Mutating a minibinder against an archaeal PadR domain

Target sequence: MSIDSLLPKWTTEFKKGYSKPLILFALAKVEKSYAYLLTKKILELTKGEISIAGSNIYPMLAKLEEDNLIASQLDESDRKFYLLTQKGKEFLGKLEIEIQKFNSSMHEIINPNQSHGDM

Starting binder, 93 residues: MSIVDDAERIVDELLSAWTDDGDPELYREAKRRVRKEAEKLGVDLTAKDIARLGKRALLLVQGKEYNPEVAEDIDNFVEDMLDEIEEILRRYR

This is the structural model for those sequences.
Amino acid sequence: MSIDSLLPKWTTEFKKGYSKPLILFALAKVEKSYAYLLTKKILELTKGEISIAGSNIYPMLAKLEEDNLIASQLDESDRKFYLLTQKGKEFLGKLEIEIQKFNSSMHEIINPNQSHGDM
Amino acid sequence: MSIVDDAERIVDELLSAWTDDGDPELYREAKRRVRKEAEKLGVDLTAKDIARLGKRALLLVQGKEYNPEVAEDIDNFVEDMLDEIEEILRRYR
């Protein structure tokens, strides 16, 4: 298998871990959303890097709701929308810290000579 | 660009957004059926007609994993696009 055919497989694999966090981040930005619009918002926020298929987002939403990180409600047209719970907002704040720690570690691995004050 | 061409594009967007690992043969068959049905209605196509065709397309591609919960998810997914479909069709009024 060539490098060009291996890279998409590997990048797809490591991006999957961000799907549920991205749902939470998208809801934090838009406050409430329908499932279809969440898929579009995540693609927009990641500049095309992460796409969550509609068939996959519903099980993810169900699990997030089971964990009480999000809730669903019906609007006046009986369309189901989702929003962060208070627990979800608190969880997301702690998750941001963990993601930043990981990203910093990966950044240092990839760029071992990067100056701390280079920012 | 005709209203039938727009109907095909809208359903193709739904198919692509719904699954990224579907059976290519079912994908092609779904698009073929959408074009055929859209041509029958022609200029009389409505946003609800296109949503109905989209639902049928997604159900076909979903295949073996069909169940009532997935059918309801498909309904919600397509209905969330209705405002966008209405906007696209506004050029034909």

The target was the N-terminal domain-containing PadR transcription regulator from unclassified Candidatus Heimdallarchaeota, possibly just one domain of it. Its site included helical residues Ala35, Tyr36, Leu37, Lys40, Gly54, Ser55 and Tyr58, loop residue Tyr34, and strand residues Arg79 and Lys80. The binder met it with helices 1 and 4. All structures and binding effects were computed, with none measured. Each mutant was made from, and compared with, the best design so far.

The first mutant was W18T+D80L. The binder's Trp18 lay against target Gly54, Ser55 and Tyr58, with backbone hydrogen bonds to the first two. Its Asp80 rested on target Tyr34 and Tyr36 and hydrogen-bonded to the backbone of Ala35 and Tyr36. Carrying both mutations, the design was predicted to bind far more weakly. It could not be placed reliably on the target. Losing the large ring, the hydrogen-bonding carboxylate, or both may have been responsible.

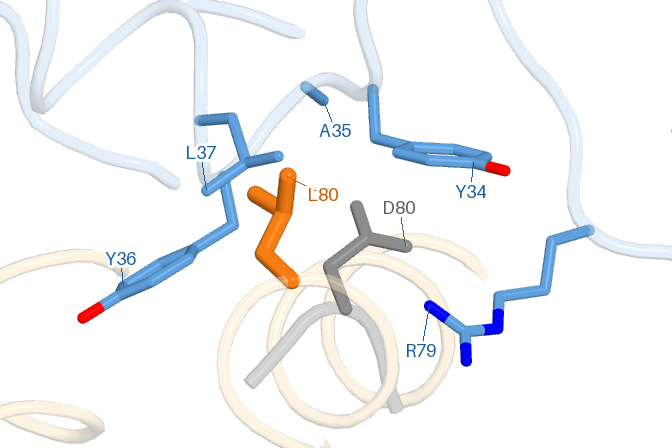
D80L laid onto the earlier design's pose near target Tyr34, Ala35 and Tyr36, with the old side chain gray, the new one orange and target residues blue. Throughout, dashed lines are the polar contacts of just the one model drawn; the description keeps to bonds found in a majority of the models.

The binder was next changed by D73N+E86D. Asp73 sat against target Tyr58 with a hydrogen bond involving backbone, while Glu86 had no lasting target contact. What followed was a predicted enhancement of binding, and both mutations were kept. Asn73 made the same contacts and Asp86 stayed clear, so the contacts did not explain the gain. A neutral amide may suit the tyrosine better than a charge, but neither mutation was tested alone.

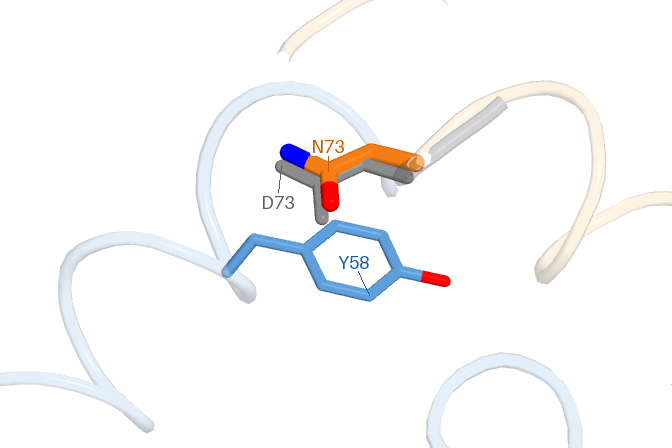
D73N beside target Tyr58.

E79D shortened a binder glutamate that only grazed the target's Arg79. The modelling read this as a gain for binding, and it was carried forward. Asp79 formed a hydrogen bond with the arginine, involving backbone. Since the charge was unchanged, the shorter side chain probably just fitted better there.

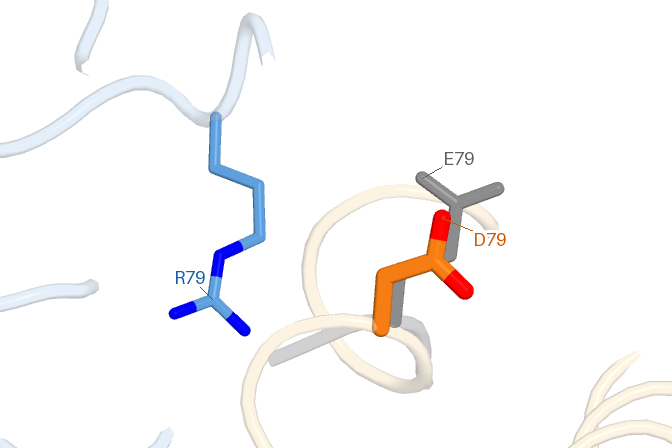
E79D beside target Arg79.

D80Q put a longer, neutral amide in place of the aspartate bonded to the backbone of target Ala35 and Tyr36. Once it was introduced, the predicted binding became much weaker. Gln80 kept those bonds and the contacts with Tyr34 and Tyr36, so no missing interaction accounted for the drop. The extra length may have been hard to accommodate so near the target's backbone.

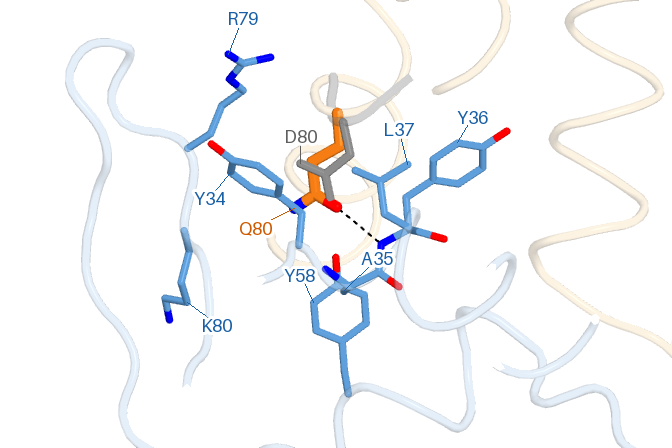
D80Q among target Tyr34, Ala35, Tyr36 and Leu37.

F77L+D79E altered the binder's Phe77, which spanned target Tyr36, Gly54 and Tyr58, and reverted the Asp79 bonded to target Arg79. The outcome was a large predicted loss of binding. Leu77 kept a backbone hydrogen bond to Tyr58 but nestled only against Tyr36, and Glu79 again just brushed the arginine. Binder Asn76 settled against Tyr58, while Asn73 lost its bond there and Glu13 its salt bridge to target Lys40. The reversion undid an earlier gain, and leucine probably also covered too little of the aromatic patch.

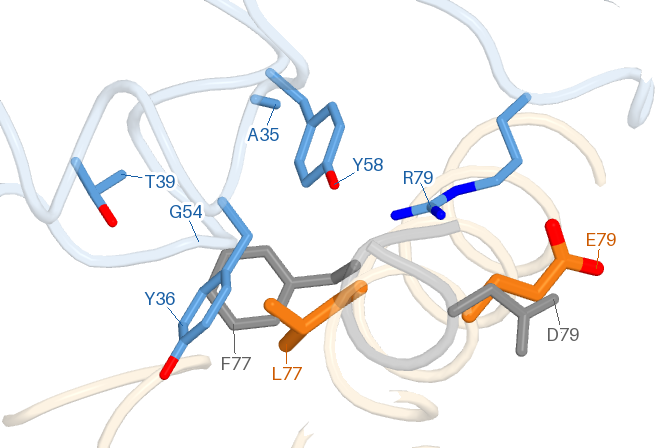
F77L and D79E with target Tyr36, Gly54, Tyr58 and Arg79.

D20E+N76S changed two lightly engaged binder residues, loop Asp20 near target Ala53 and Asn56, and Asn76 near target Tyr58. Predicted affinity came out about level, and the mutant was not kept. Both replacements remained at the fringe, apparently with little to gain or lose.

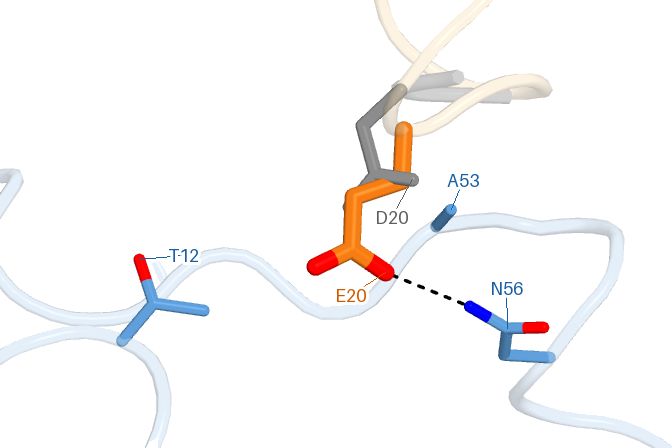
D20E near target Ala53 and Asn56.

F77R exchanged the binder's ring between target Tyr36, Gly54 and Tyr58 for a flexible, charged side chain. With this mutation, the design was probably a far weaker binder. No dependable complex emerged. Burying a charge in place of a nonpolar ring would be costly, which could explain the result.

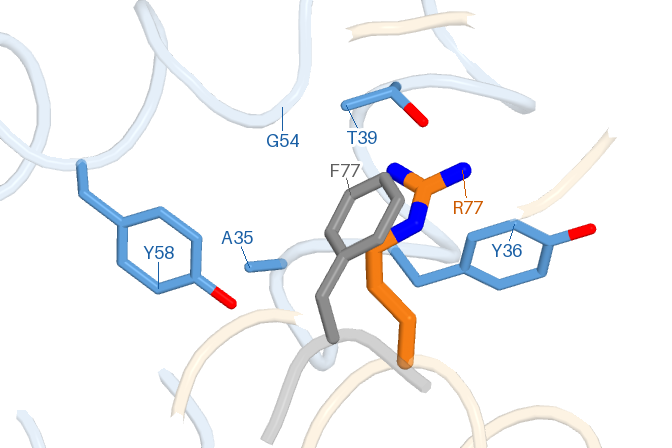
F77R laid onto the earlier design's pose near target Tyr36, Gly54 and Tyr58.

M81S+E84L replaced the binder's Met81, which leaned on target Tyr36, and Glu84, which formed a salt bridge with target Lys40. Predicted binding was impaired. Ser81 still met the tyrosine, but Leu84 only skimmed it, and binder Glu13 lost its hydrogen bond to it. Removing the lysine's charged partner was a plausible cause, as was shrinking the methionine.

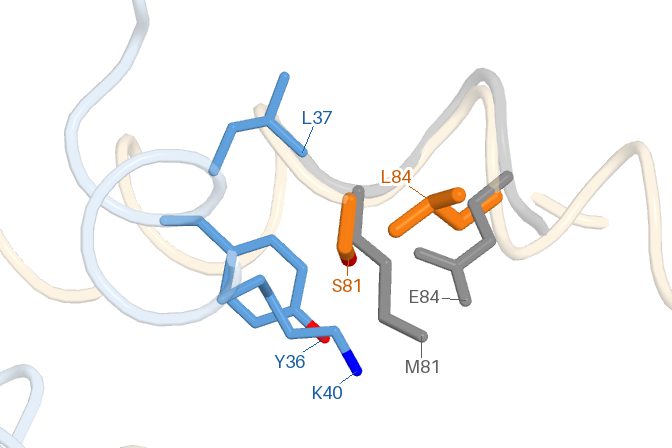
M81S and E84L with target Tyr36, Leu37 and Lys40.

N76G+M81F removed a binder side chain that brushed target Tyr58 and put a ring in place of the methionine on target Tyr36. By the prediction, this was a loss for binding. Phe81 lay on Tyr36 and binder Glu84 gained a hydrogen bond to it, but Glu13 lost its bonds to Tyr36 and Lys40, and Asp80 its bond to the Tyr36 backbone. The rigid ring may have disturbed its neighbours, or glycine may have loosened helix 4.

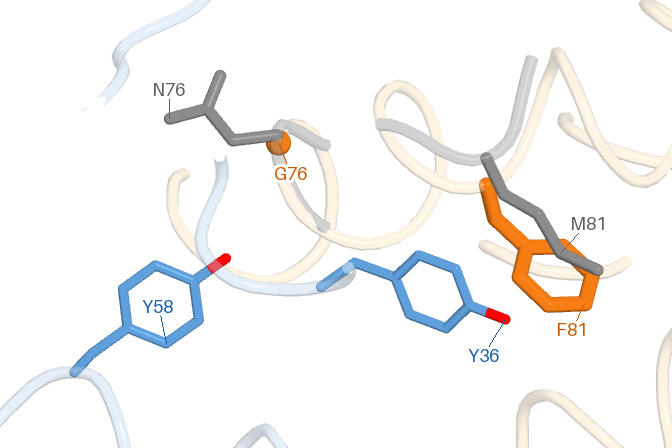
N76G and M81F with target Tyr36 and Tyr58.

D80N+D83S neutralized two binder aspartates, Asp80 at the backbone of target Ala35 and Tyr36, and Asp83 in a salt bridge with target Arg79. With these in place, the design became a weaker binder in the model. Asn80 still touched Tyr34 and Tyr36 but made neither backbone bond, and Ser83 hardly reached the arginine. Either loss could have mattered.

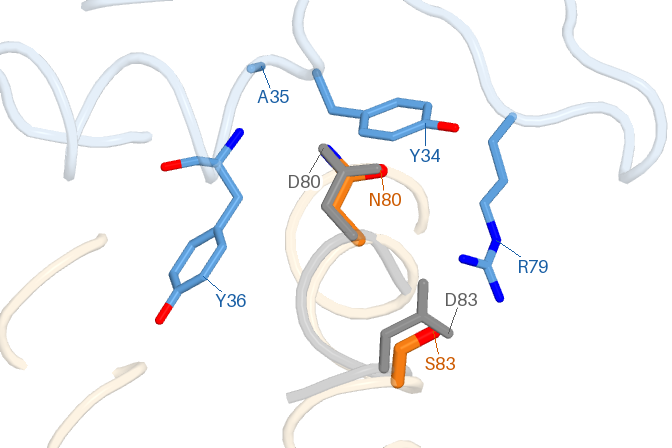
D80N and D83S with target Tyr34, Ala35, Tyr36 and Arg79.

T19I+E84R changed the binder's Thr19, in glancing contact with target Ala53 and Ser55, and reversed the charge of Glu84, the partner of target Lys40. The computed outcome was a loss of binding. Ile19 stayed peripheral, and Arg84 found no stable contact. Facing the lysine with another positive charge seemed the likelier problem.

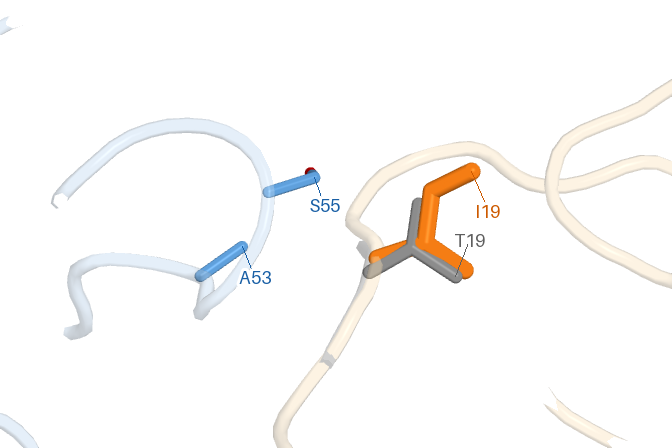
T19I near target Ala53 and Ser55.

D20N+D80G neutralized the binder's Asp20, at the edge near target Ala53 and Asn56, and removed the Asp80 side chain bonded to the target's backbone. Predicted affinity rose sharply, and both mutations were carried forward. Asn20 grazed target Ser51, and Gly80 only lightly touched Tyr34, Tyr36 and Leu37. Binder Asn76 now lay against Tyr58 and hydrogen-bonded to it and to the backbone of target Lys80, although Glu13 lost its salt bridge. Glycine may have let helix 4 seat better and spared the cost of burying a charge, but its share could not be separated from that of Asn20.

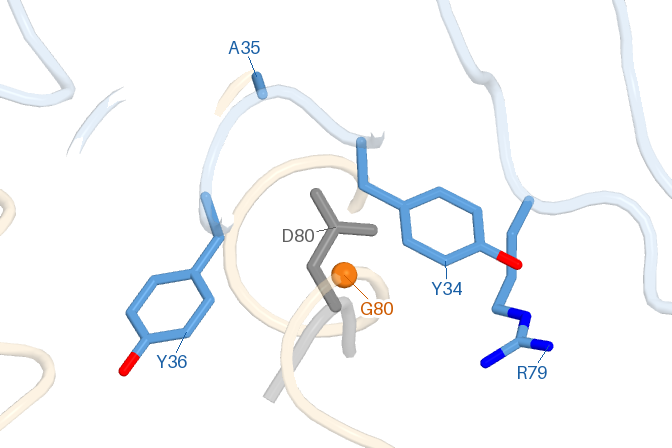
D80G with target Tyr34, Ala35, Tyr36 and Arg79.

F77N put a small polar residue in place of the binder's Phe77, which by now covered target Ala35 as well as Tyr36, Gly54 and Tyr58. Carrying it, the design was expected to bind far less well. Its position on the target was uncertain. As with arginine, the loss of a broad nonpolar surface was the likely reason.

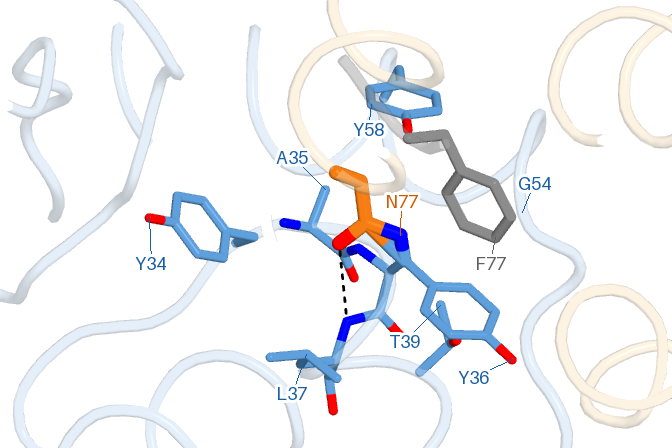
F77N among target Ala35, Tyr36, Gly54 and Tyr58.

The binder was then changed by D83N+E84R, at the acids paired with target Arg79 and Lys40. What followed was a predicted weakening. Asn83 held the arginine by a hydrogen bond in place of the salt bridge, and Arg84 merely brushed target Tyr36. Binder Leu82 came against Arg79, while Asp79 lost the close contact it had there. This again suggested that the basic side of the site preferred acidic partners.

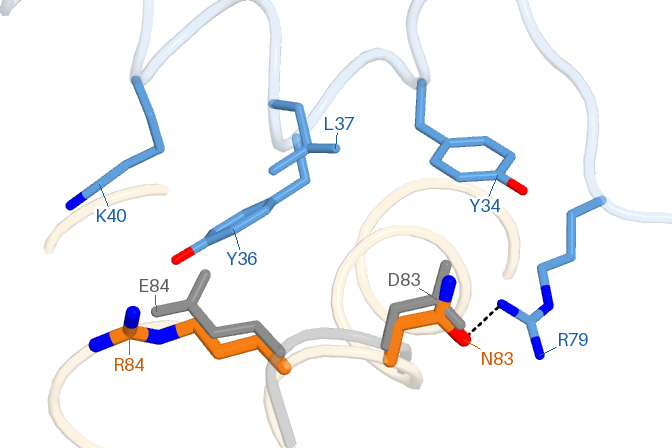
D83N and E84R with target Tyr36, Lys40 and Arg79.

A17Y+M81F placed rings at the binder's Ala17, bonded backbone to backbone with target Gly54, and Met81, on target Tyr36. The calculation made this a loss for binding. Yet Tyr17 kept the bond and reached target Tyr36, Thr39, Lys40 and Leu43, Phe81 stayed on Tyr36, and binder Glu13 regained its salt bridge. The added contacts did not explain the result, though crowding around Tyr36 was possible.

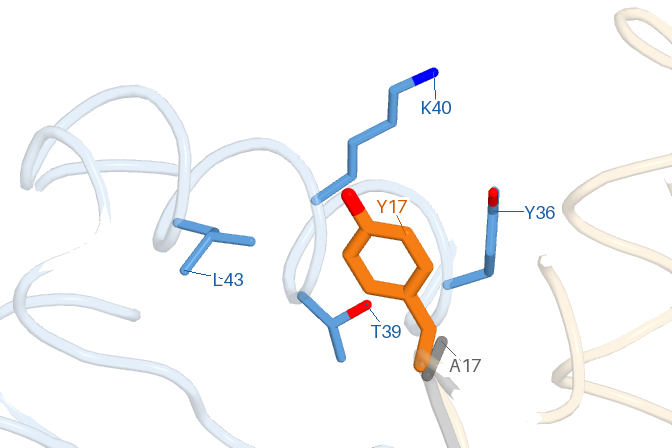
A17Y with target Tyr36, Thr39, Lys40 and Leu43.

E13M+G80I replaced the binder's Glu13, hydrogen-bonded to target Tyr36, and Gly80, just touching Tyr34, Tyr36 and Leu37. Once both were introduced, modelled binding became far weaker. The mutant had no trustworthy bound arrangement. A branched side chain at position 80 may have held helix 4 off the target, though Glu13 had changed too.

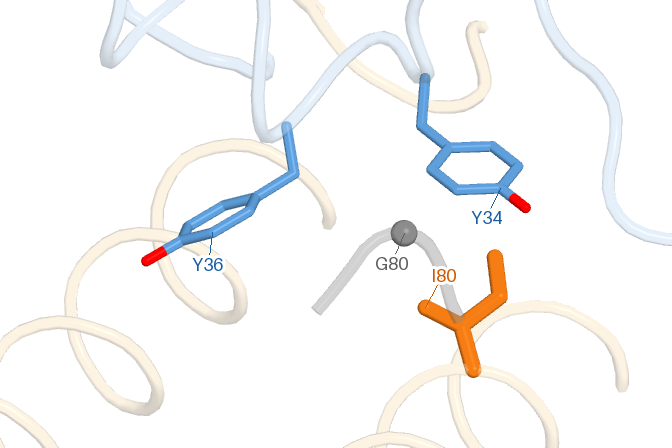
G80I laid onto the earlier design's pose beside target Tyr34 and Tyr36.

E13R+N76H changed the binder's Glu13, bonded to target Tyr36, and Asn76, bonded to target Tyr58 and the Lys80 backbone. The outcome was no real change in predicted binding, and the mutant was set aside. Arg13 made no persistent contact, His76 rested against Lys80, and binder Glu84 picked up a hydrogen bond to Tyr36. The new contacts may have offset the old, suggesting that neither original side chain was indispensable.

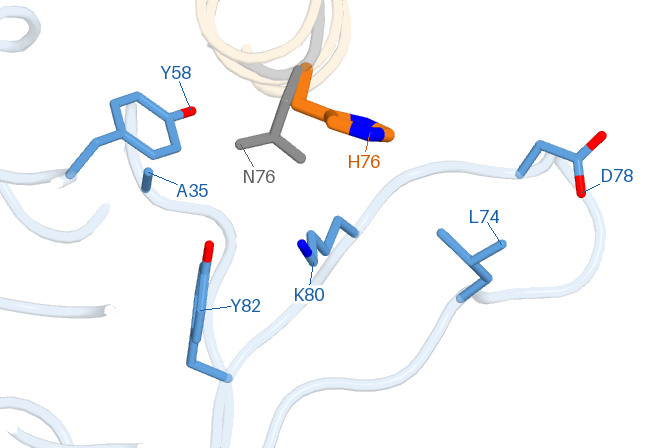
N76H with target Tyr58, Leu74 and Lys80.

E13V+G80I put branched, nonpolar residues at the binder's Glu13 and Gly80, both next to target Tyr36. Predicted affinity fell steeply. Again no reliable placement was found. Since Glu13 had been replaced in another mutant without net loss, the isoleucine was the stronger suspect.

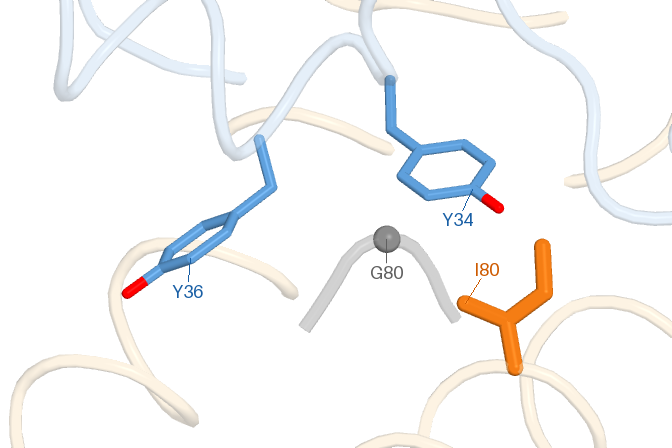
G80I laid onto the earlier design's pose next to target Tyr34 and Tyr36.

N76F+M81F introduced rings at the binder's Asn76, bonded to target Tyr58 and Lys80, and Met81, on target Tyr36. With this pair, the design was probably a weaker binder. Phe76 lay against target Leu74 and Lys80 without the hydrogen bonds, and Phe81 remained on Tyr36. Binder Glu84 gave up its Lys40 salt bridge and met Leu37. Every mutant containing M81F had fared worse, which cast suspicion on it, although it was never tried alone.

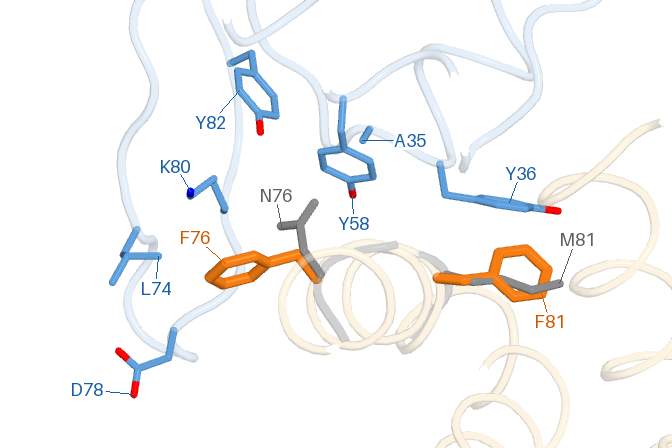
N76F and M81F with target Tyr36, Tyr58, Leu74 and Lys80.

The best design overall carried D20N+D73N+E79D+D80G+E86D. It was predicted to bind far better than the start, with a confidently modelled interface.

Final sequence: MSIVDDAERIVDELLSAWTNDGDPELYREAKRRVRKEAEKLGVDLTAKDIARLGKRALLLVQGKEYNPEVAENIDNFVDGMLDEIDEILRRYR

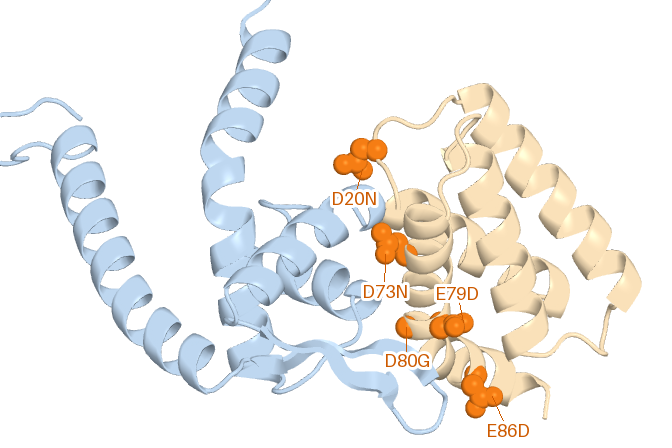
The whole final complex, with the target pale blue, the binder pale orange and side chains that differ from the start as orange spheres.

The predictions favored a binder that covered the target's Tyr36, Gly54 and Tyr58 with large nonpolar rings. Phe77 had the clearest support, since polar and charged replacements each fared far worse alone. Trp18 lay alongside it, and the backbone of Ala17 and Trp18 bonded to target Gly54 and Ser55. Binder Leu14 and the flexible Met81 rested on Tyr36, while Asn73 and Asn76 supplied neutral polar contacts at Tyr58.

Toward the target's basic residues, the predictions favored acids, with the short Asp79 and Asp83 at Arg79, and Glu84 at Lys40. Binder position 80 did best as glycine, introduced together with Asn20, while positions 13 and 76 appeared more tolerant. The things to avoid were side chains larger than aspartate at 80, loss of the ring at 77, removal of the salt bridges, and probably extra rings around Tyr36, where more contact did not bring better predicted binding.